Substitutions in a nanobody against a Chromatiaceae tetratricopeptide repeat protein

The target was a tetratricopeptide repeat protein from Chromatiaceae, possibly a single domain of it: MPPAVAALAKRAEQQRQSGDAGGAAATLERALRIQPQEAYLWNRLARVRLEQGMSESASKLATRSNTLTGDQPALKRNNWEIIATARRQAGDLQGALEAERKAGGG

The starting nanobody, numbered sequentially rather than by an antibody scheme, was: QVQLQESGGGLVQPGGSLRLSCAASGSISNILQLGWYRQAPGKQREPVAISARFNPPSYAEPVKGRFTISRDNAQNKVYLQMNSLKPEDTAVYYCWLQPLYTLSESWGQGTQVTVSS

In silico complex, binder last:
């Protein structure tokens, strides 16, 4: 990850932890304009959308991250955890259970 | 880290009711989701009733119309009202929560519900 993109990712995480979900999303979108193939950035944006209650968006972004992860099993597990959480928010409890199994089965 | 303690389980006849309580050791105002899972003998643990921060409560299909989740944020308590109980509801019931700013999960120790004639 280039230093400029890494700095944006770090700033976005600080914004997220302080409760500034809107700022975190904007910062991650800037990072993604520079490096749209970075699975980690899609994962972080999915996390922000999850905390905003945007379940469908969170699930789509985590799925996108999974298409880019390659051999990154820890990031894949985290993406499945996001998908499970999004499905529970949306009331899809059977789908959430399936995603939980993929996160745990890894 | 929030600690959870369930109570209110027991033995009840078919058609009866129970109310489960869950006491949390800290604030539940900053949670993303909370609710109840259950595990019957020989089966996998499954979600039963989930209260989410941004959506109405959700219920597993077998309990819809019979179970009601509620919470008291001021007292840091979560409840499960279980009506019209059936033998297939027999399980250990677990209180569960997921904080808003982490995907970590907290689980209670479980309370046994037995529905039998």
């Amino acid at each position: 990850m280039p230093p400029a993109v890494a700095a944006l990712a770090k700033r976005a995480e600080q914004q997220r932890q302080s409760g500034d979900a809107g700022g975190a999303a904007a910062t991650l979108e800037r990072a993604l304009r520079i490096q749209p193939q970075e699975a980690y950035l899609w994962n972080r944006l999915a996390r922000v959308r999850l905390e905003q209650g945007m379940s469908e968006s969170a699930s789509k972004l985590a799925t996108r991250s999974n298409t880019l992860t390659g051999d990154q099993p820890a990031l894949k597990r985290n993406n499945w955890e996001i998908i499970a959480t999004a499905r529970r928010q949306a009331g899809d409890l059977q789908g959430a259970l399936e995603a939980e199994r993929k996160a745990g089965g890894g | 880290q929030v600690q959870l303690q369930e109570s209110g389980g027991g033995l009840v006849q078919p058609g009866g009711s129970l109310r489960l309580s869950c006491a949390a050791s800290g604030s539940i105002s900053n949670i993303l989701q909370l609710g109840w899972y259950r595990q019957a003998p020989g089966k996998q643990r499954e979600p039963v009733a989930i209260s989410a921060r941004f959506n109405p409560p959700s219920y597993a299909e077998p309990v819809k119309g019979r179970f009601t989740i509620s919470r008291d944020n001021a007292q840091n308590k979560v409840y499960l009202q279980m009506n019209s109980l059936k033998p297939e509801d027999t399980a250990v019931y677990y209180c569960w929560l997921q904080p808003l700013y982490t995907l970590s999960e907290s689980w209670g120790q479980g309370t046994q519900v037995t529905v039998s004639s």

All structures and outcomes here are computed predictions, and none was checked by experiment.

The first variant, Q98G, removed a CDR3 side chain that hydrogen-bonded to target Thr85. It was predicted to be neutral, and the starting design remained the current lead. Gly98 made no stable contact, but binder Gln33 now packed on Thr85, and other contacts shifted along CDR2. This rearrangement may have offset the lost bond.

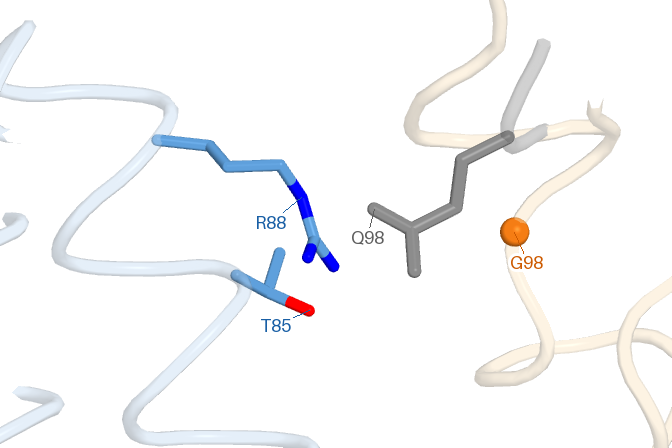
Q98G near target Thr85 and Arg88, with the old side chain gray, the new one orange and target residues blue. Only one of the repeated predictions is pictured each time, with dashes for its possible hydrogen bonds; some don't hold up in repeat predictions, and the text doesn't count them.

Q33W+I50S changed Gln33 in CDR1, which hydrogen-bonded to target Arg88 and the Thr85 backbone, and Ile50 in CDR2, which rested against target Leu93. The pair underperformed severely in silico and was dropped. No reliable binding mode emerged. A bulky indole replacing a polar amide could be responsible, as could the loss of a hydrophobic contact.

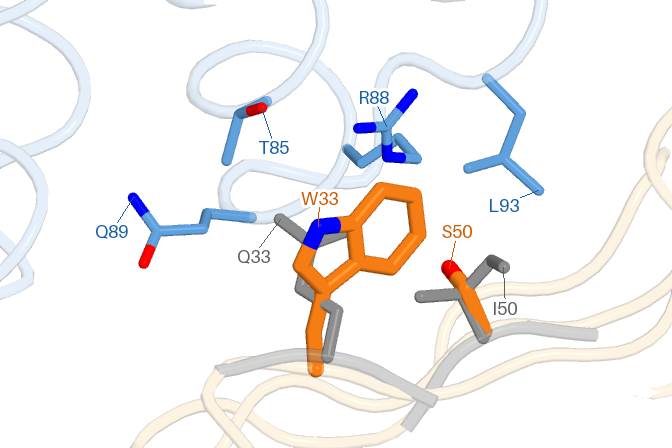
Q33W+I50S overlaid on the lead's pose, with target Thr85, Arg88, Gln89 and Leu93.

In A52H+W96Y, CDR2 Ala52 had only grazed target Gln89, while CDR3 Trp96 had lain against target Arg88. The prediction was strongly deleterious, leaving the lead unchanged. The complex could not be modelled with confidence. Histidine may have crowded the interface, or tyrosine may have offered the arginine too little aromatic surface.

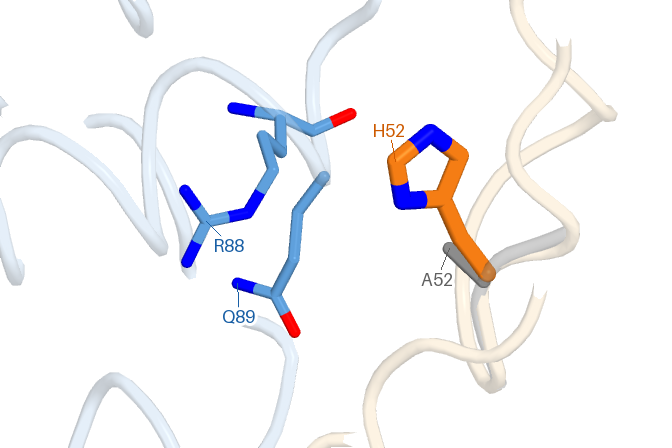
A52H overlaid on the lead's pose, beside target Arg88 and Gln89.

L100Y replaced a CDR3 leucine in marginal contact with target Arg47 and Glu51. It performed on a par with the lead in silico and was not kept. Tyr100 packed against Glu51 and hydrogen-bonded to its backbone, so there appeared to be room for a larger residue, although these contacts brought no evident benefit.

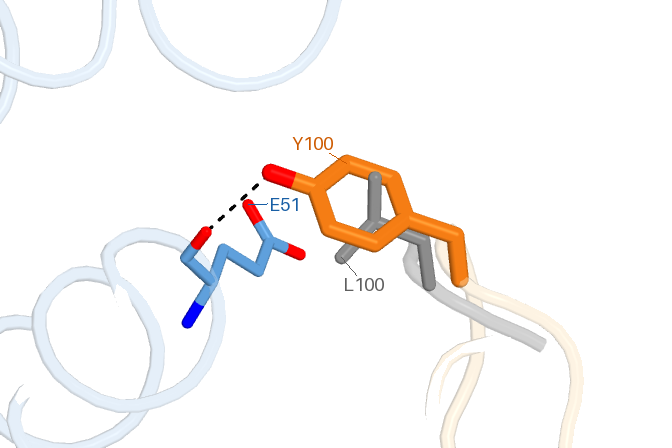
L100Y beside target Glu51.

F54D+Y101W altered CDR2 Phe54, which covered target Glu51, Gln52 and Gly53, and CDR3 Tyr101, whose backbone bonded to target Arg16 and Arg47. This variant was predicted to be neutral, so the lead stood. Asp54 had no lasting contact, and Trp101 kept only the backbone bond to Arg47. The phenyl ring thus seemed dispensable.

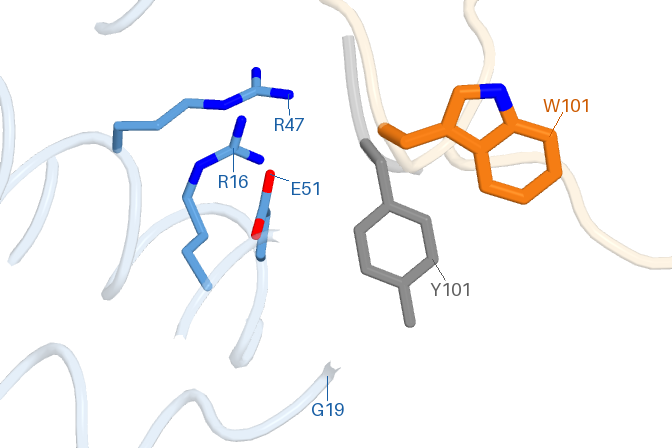
Y101W with target Arg16, Gly19, Arg47 and Glu51.

I50L+L103I exchanged isomers at Ile50, on target Leu93, and at CDR3 Leu103, on target Arg47 and Glu81. It underperformed by a wide margin in silico and was discarded. No dependable pose was found. Since size and hydrophobicity were conserved, branching probably mattered at one or both positions.

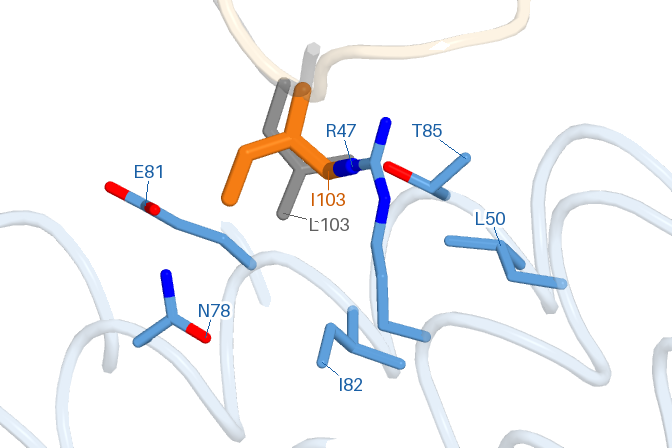
L103I among target Arg47, Leu50, Asn78, Glu81, Ile82 and Thr85.

Q33W+Y101K replaced Gln33, the partner of target Thr85 and Arg88, together with Tyr101, which bonded through its backbone to target Arg16 and Arg47. The combination was predicted to be highly deleterious and was set aside. The nanobody's placement became uncertain. Besides any cost of the tryptophan, lysine may have been repelled by the two arginines near it.

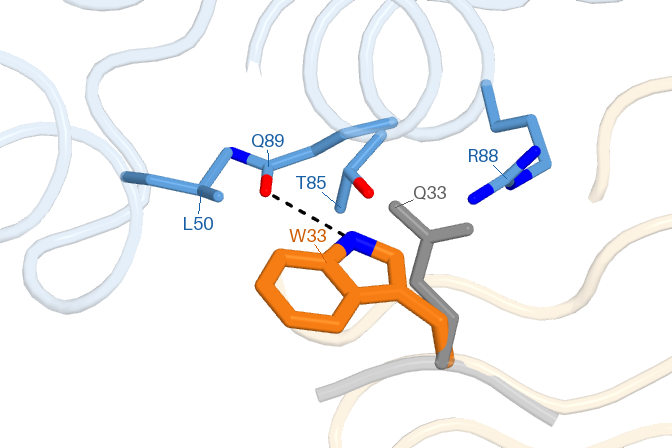
Q33W with target Leu50, Thr85, Arg88 and Gln89.

Q33W+Y101Q addressed the same two sets of contacts, with an uncharged amide at 101. It also underperformed badly in silico, and the lead stayed. Again there was no credible pose, so charge at 101 could not be the whole explanation. Trp33 was common to three such variants and was the likeliest cause, though it was never tested alone.

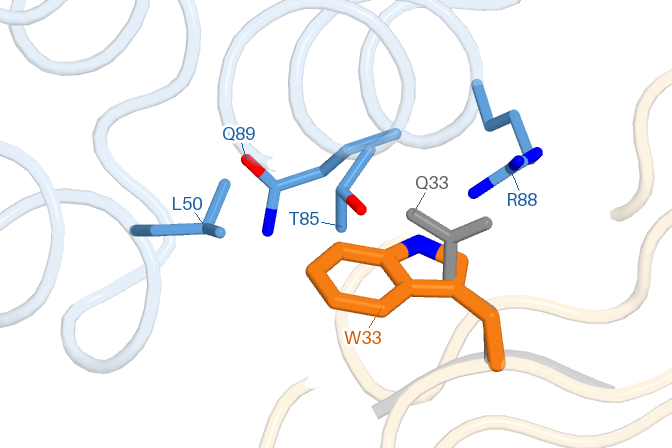
Q33W near target Leu50, Thr85, Arg88 and Gln89.

S58V changed a CDR2 serine that lay against target Leu93. The substitution was predicted to be beneficial, and this variant became the current lead. Val58 packed on both Leu93 and Gly91 of the target. A small hydrocarbon side chain probably suited this nonpolar patch better than a hydroxyl did.

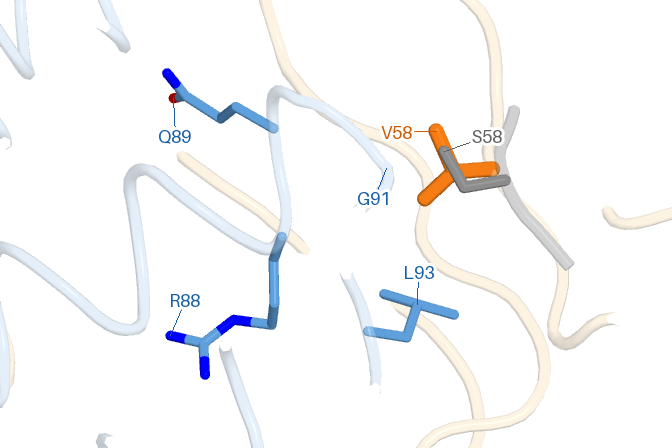
S58V with target Arg88, Gln89, Gly91 and Leu93.

F54G+V58I removed the ring over target Glu51, Gln52 and Gly53 and enlarged the valine on target Gly91 and Leu93. In silico it underperformed the new lead heavily and was not adopted. Gly54 lost its contacts, while Ile58 kept both partners. Because Asp54 had been tolerated without contacts, lost packing was a poor explanation. Glycine may have loosened the loop, or isoleucine may have fitted less well.

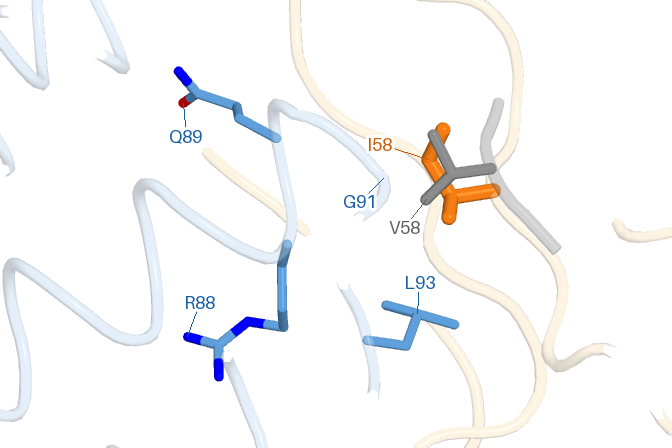
V58I with target Arg88, Gln89, Gly91 and Leu93.

F54V+L100R replaced the same phenylalanine along with Leu100, whose backbone in this lead bonded to target Arg47. The pair outperformed the lead in silico and took its place. Val54 only brushed the old partners, and Arg100 retained the backbone bond. Binder Asn55 gained a hydrogen bond to the target Gly53 backbone, and binder Tyr101 reached target Gln17, while some packing on target Arg88 and Glu100 was lost. A positive charge near target Glu51 may have helped, although no salt bridge was yet evident.

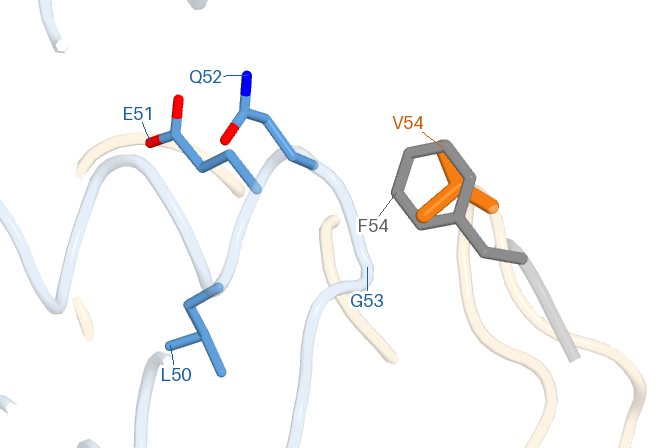
F54V beside target Leu50, Glu51, Gln52 and Gly53.

V54F restored phenylalanine where valine was skimming target Glu51, Gln52 and Gly53. The reversion was predicted to be neutral, and Val54 was retained. The ring packed on all three again, but the new contacts of binder Asn55 and Tyr101 disappeared. With either residue serving at 54, the preceding gain most likely came from Arg100.

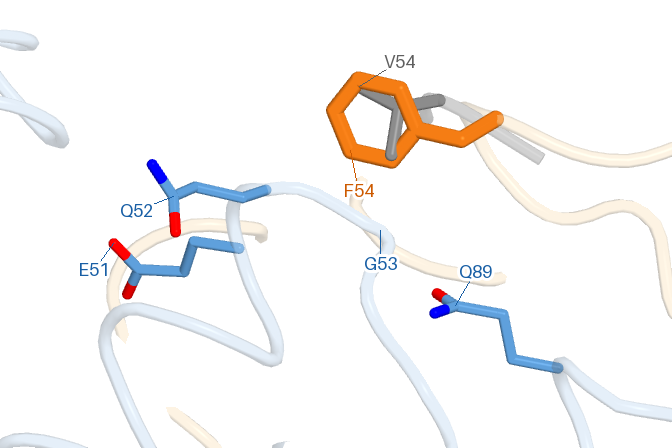
V54F with target Glu51, Gln52, Gly53 and Gln89.

V58Y+W96Y put tyrosines in place of Val58, then resting on target Gly91, and Trp96, on target Arg88. The effect was predicted to be severely deleterious, and neither was kept. No trustworthy complex was obtained. W96Y had now appeared in two such variants, which suggested that Trp96 mattered, but Tyr58 might also have been too large.

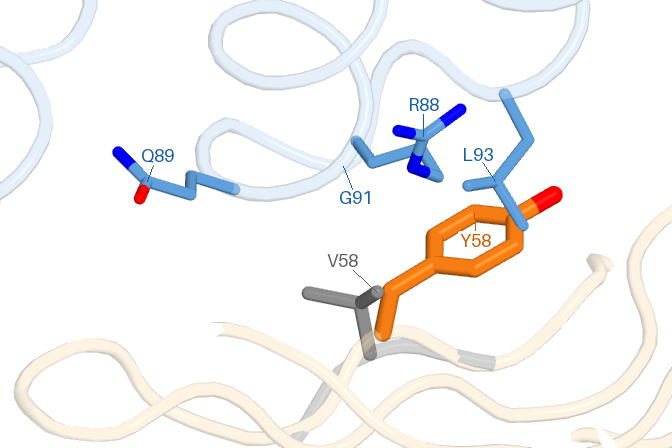
V58Y overlaid on the lead's pose, with target Arg88, Gln89, Gly91 and Leu93.

Y101E+T102S changed adjacent CDR3 residues. Tyr101 had packed on target Arg16 and Gln17 and bonded to the Gln17 backbone, and the Thr102 backbone had bonded to target Arg47. This variant outperformed the lead in silico and was carried forward. The Glu101 backbone bonded to Arg16, Ser102 made no persistent contact, and binder Arg100 gained hydrogen bonds to Arg16. An acid near two target arginines may have been favorable, or the loop may have settled better, but the two substitutions were not separated.

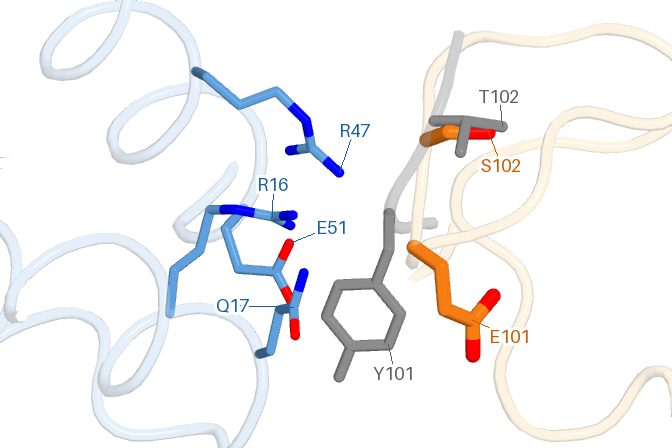
Y101E+T102S with target Arg16, Gln17, Arg47 and Glu51.

N55A shortened a CDR2 asparagine that bonded to the target Gly53 backbone and packed on target Gln89. It matched the lead in silico, and Asn55 stayed. Ala55 hardly reached Gln89, while binder Val54 packed on Gly53 and binder Tyr37 on target Glu100. The asparagine's bond appeared replaceable.

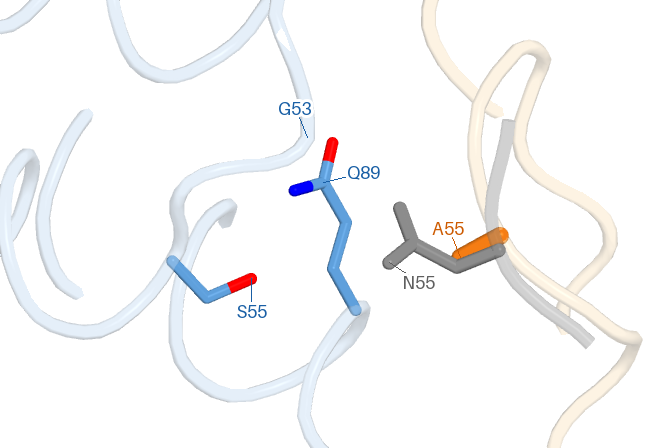
N55A near target Gly53, Ser55 and Gln89.

R100K replaced an arginine that by now formed a salt bridge with target Glu51 and hydrogen-bonded to the backbones of target Arg16 and Gln17, despite lying near the positive charge of Arg16. Lysine was predicted to be deleterious, so arginine was retained. Lys100 kept its own backbone bonds to Arg16 and Arg47 and still packed on Glu51, but lost the salt bridge and the bonds to the target backbone. Charge alone seemed insufficient without the reach and multiple donors of the guanidinium group.

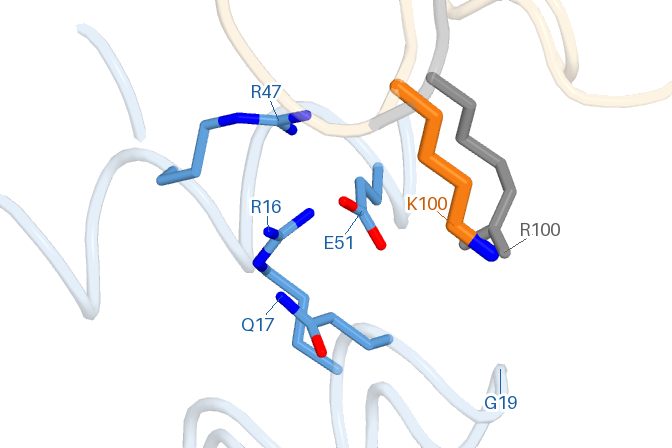
R100K among target Arg16, Gln17, Gly19, Arg47 and Glu51.

N30D+P57D introduced aspartates in CDR1 and CDR2, at positions with no consistent target contact. The pair was predicted to be beneficial and became the current lead. Neither aspartate engaged the target, so contacts did not explain the gain. Long-range attraction to the arginine-rich surface or altered loop conformations were possibilities.

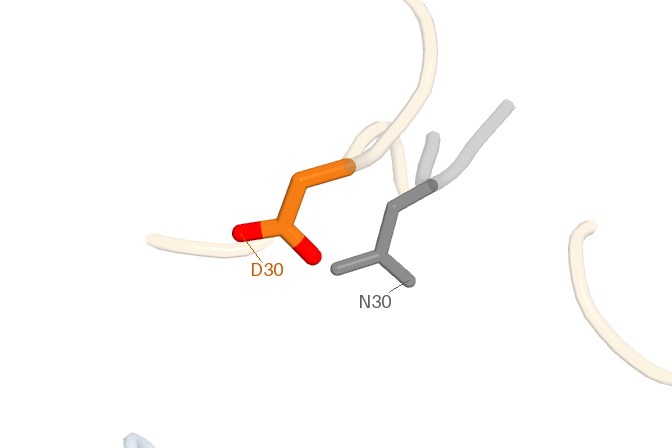
N30D, with no target residue close enough to be drawn.

That variant was the best overall. It carried N30D+F54V+P57D+S58V+L100R+Y101E+T102S, had a confidently modelled interface and far outperformed the starting design in silico. Its sequence was: QVQLQESGGGLVQPGGSLRLSCAASGSISDILQLGWYRQAPGKQREPVAISARVNPDVYAEPVKGRFTISRDNAQNKVYLQMNSLKPEDTAVYYCWLQPRESLSESWGQGTQVTVSS

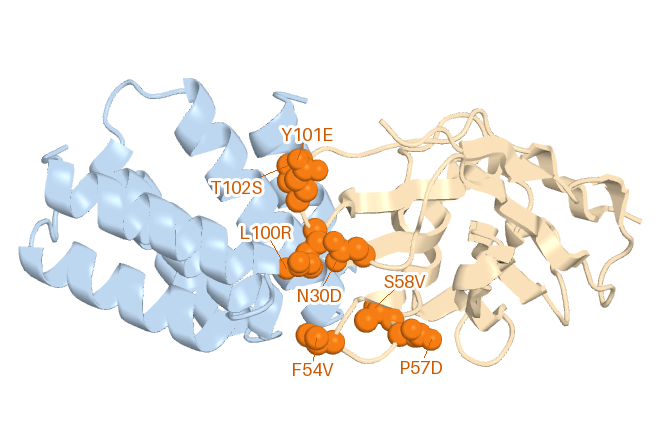
The final complex, with the target pale blue, the binder pale orange and side chains that differ from the start as orange spheres.

The predictions favored a binder that met target Thr85 and Arg88 with a polar Gln33 and a broad aromatic Trp96, with Ile50 and Leu103 supplying aliphatic packing alongside. The evidence for these four came only from paired substitutions. Framework Tyr37, bonded to target Glu100, and Pro47, on target Leu93 and Leu97, completed the surface but were never varied. The clearest preferences were valine over serine at binder position 58, against target Gly91 and Leu93, and arginine at 100, linking target Glu51 to the backbone at Arg16 and Gln17. Glu101 with Ser102, and Asp30 with Asp57, were favored as pairs, while positions 54, 55 and 98 tolerated change. The predictions argued against lysine at 100 and, less conclusively, against tryptophan at 33, tyrosine at 96, glycine at 54, residues larger than valine at 58, and altered branching at 50 and 103.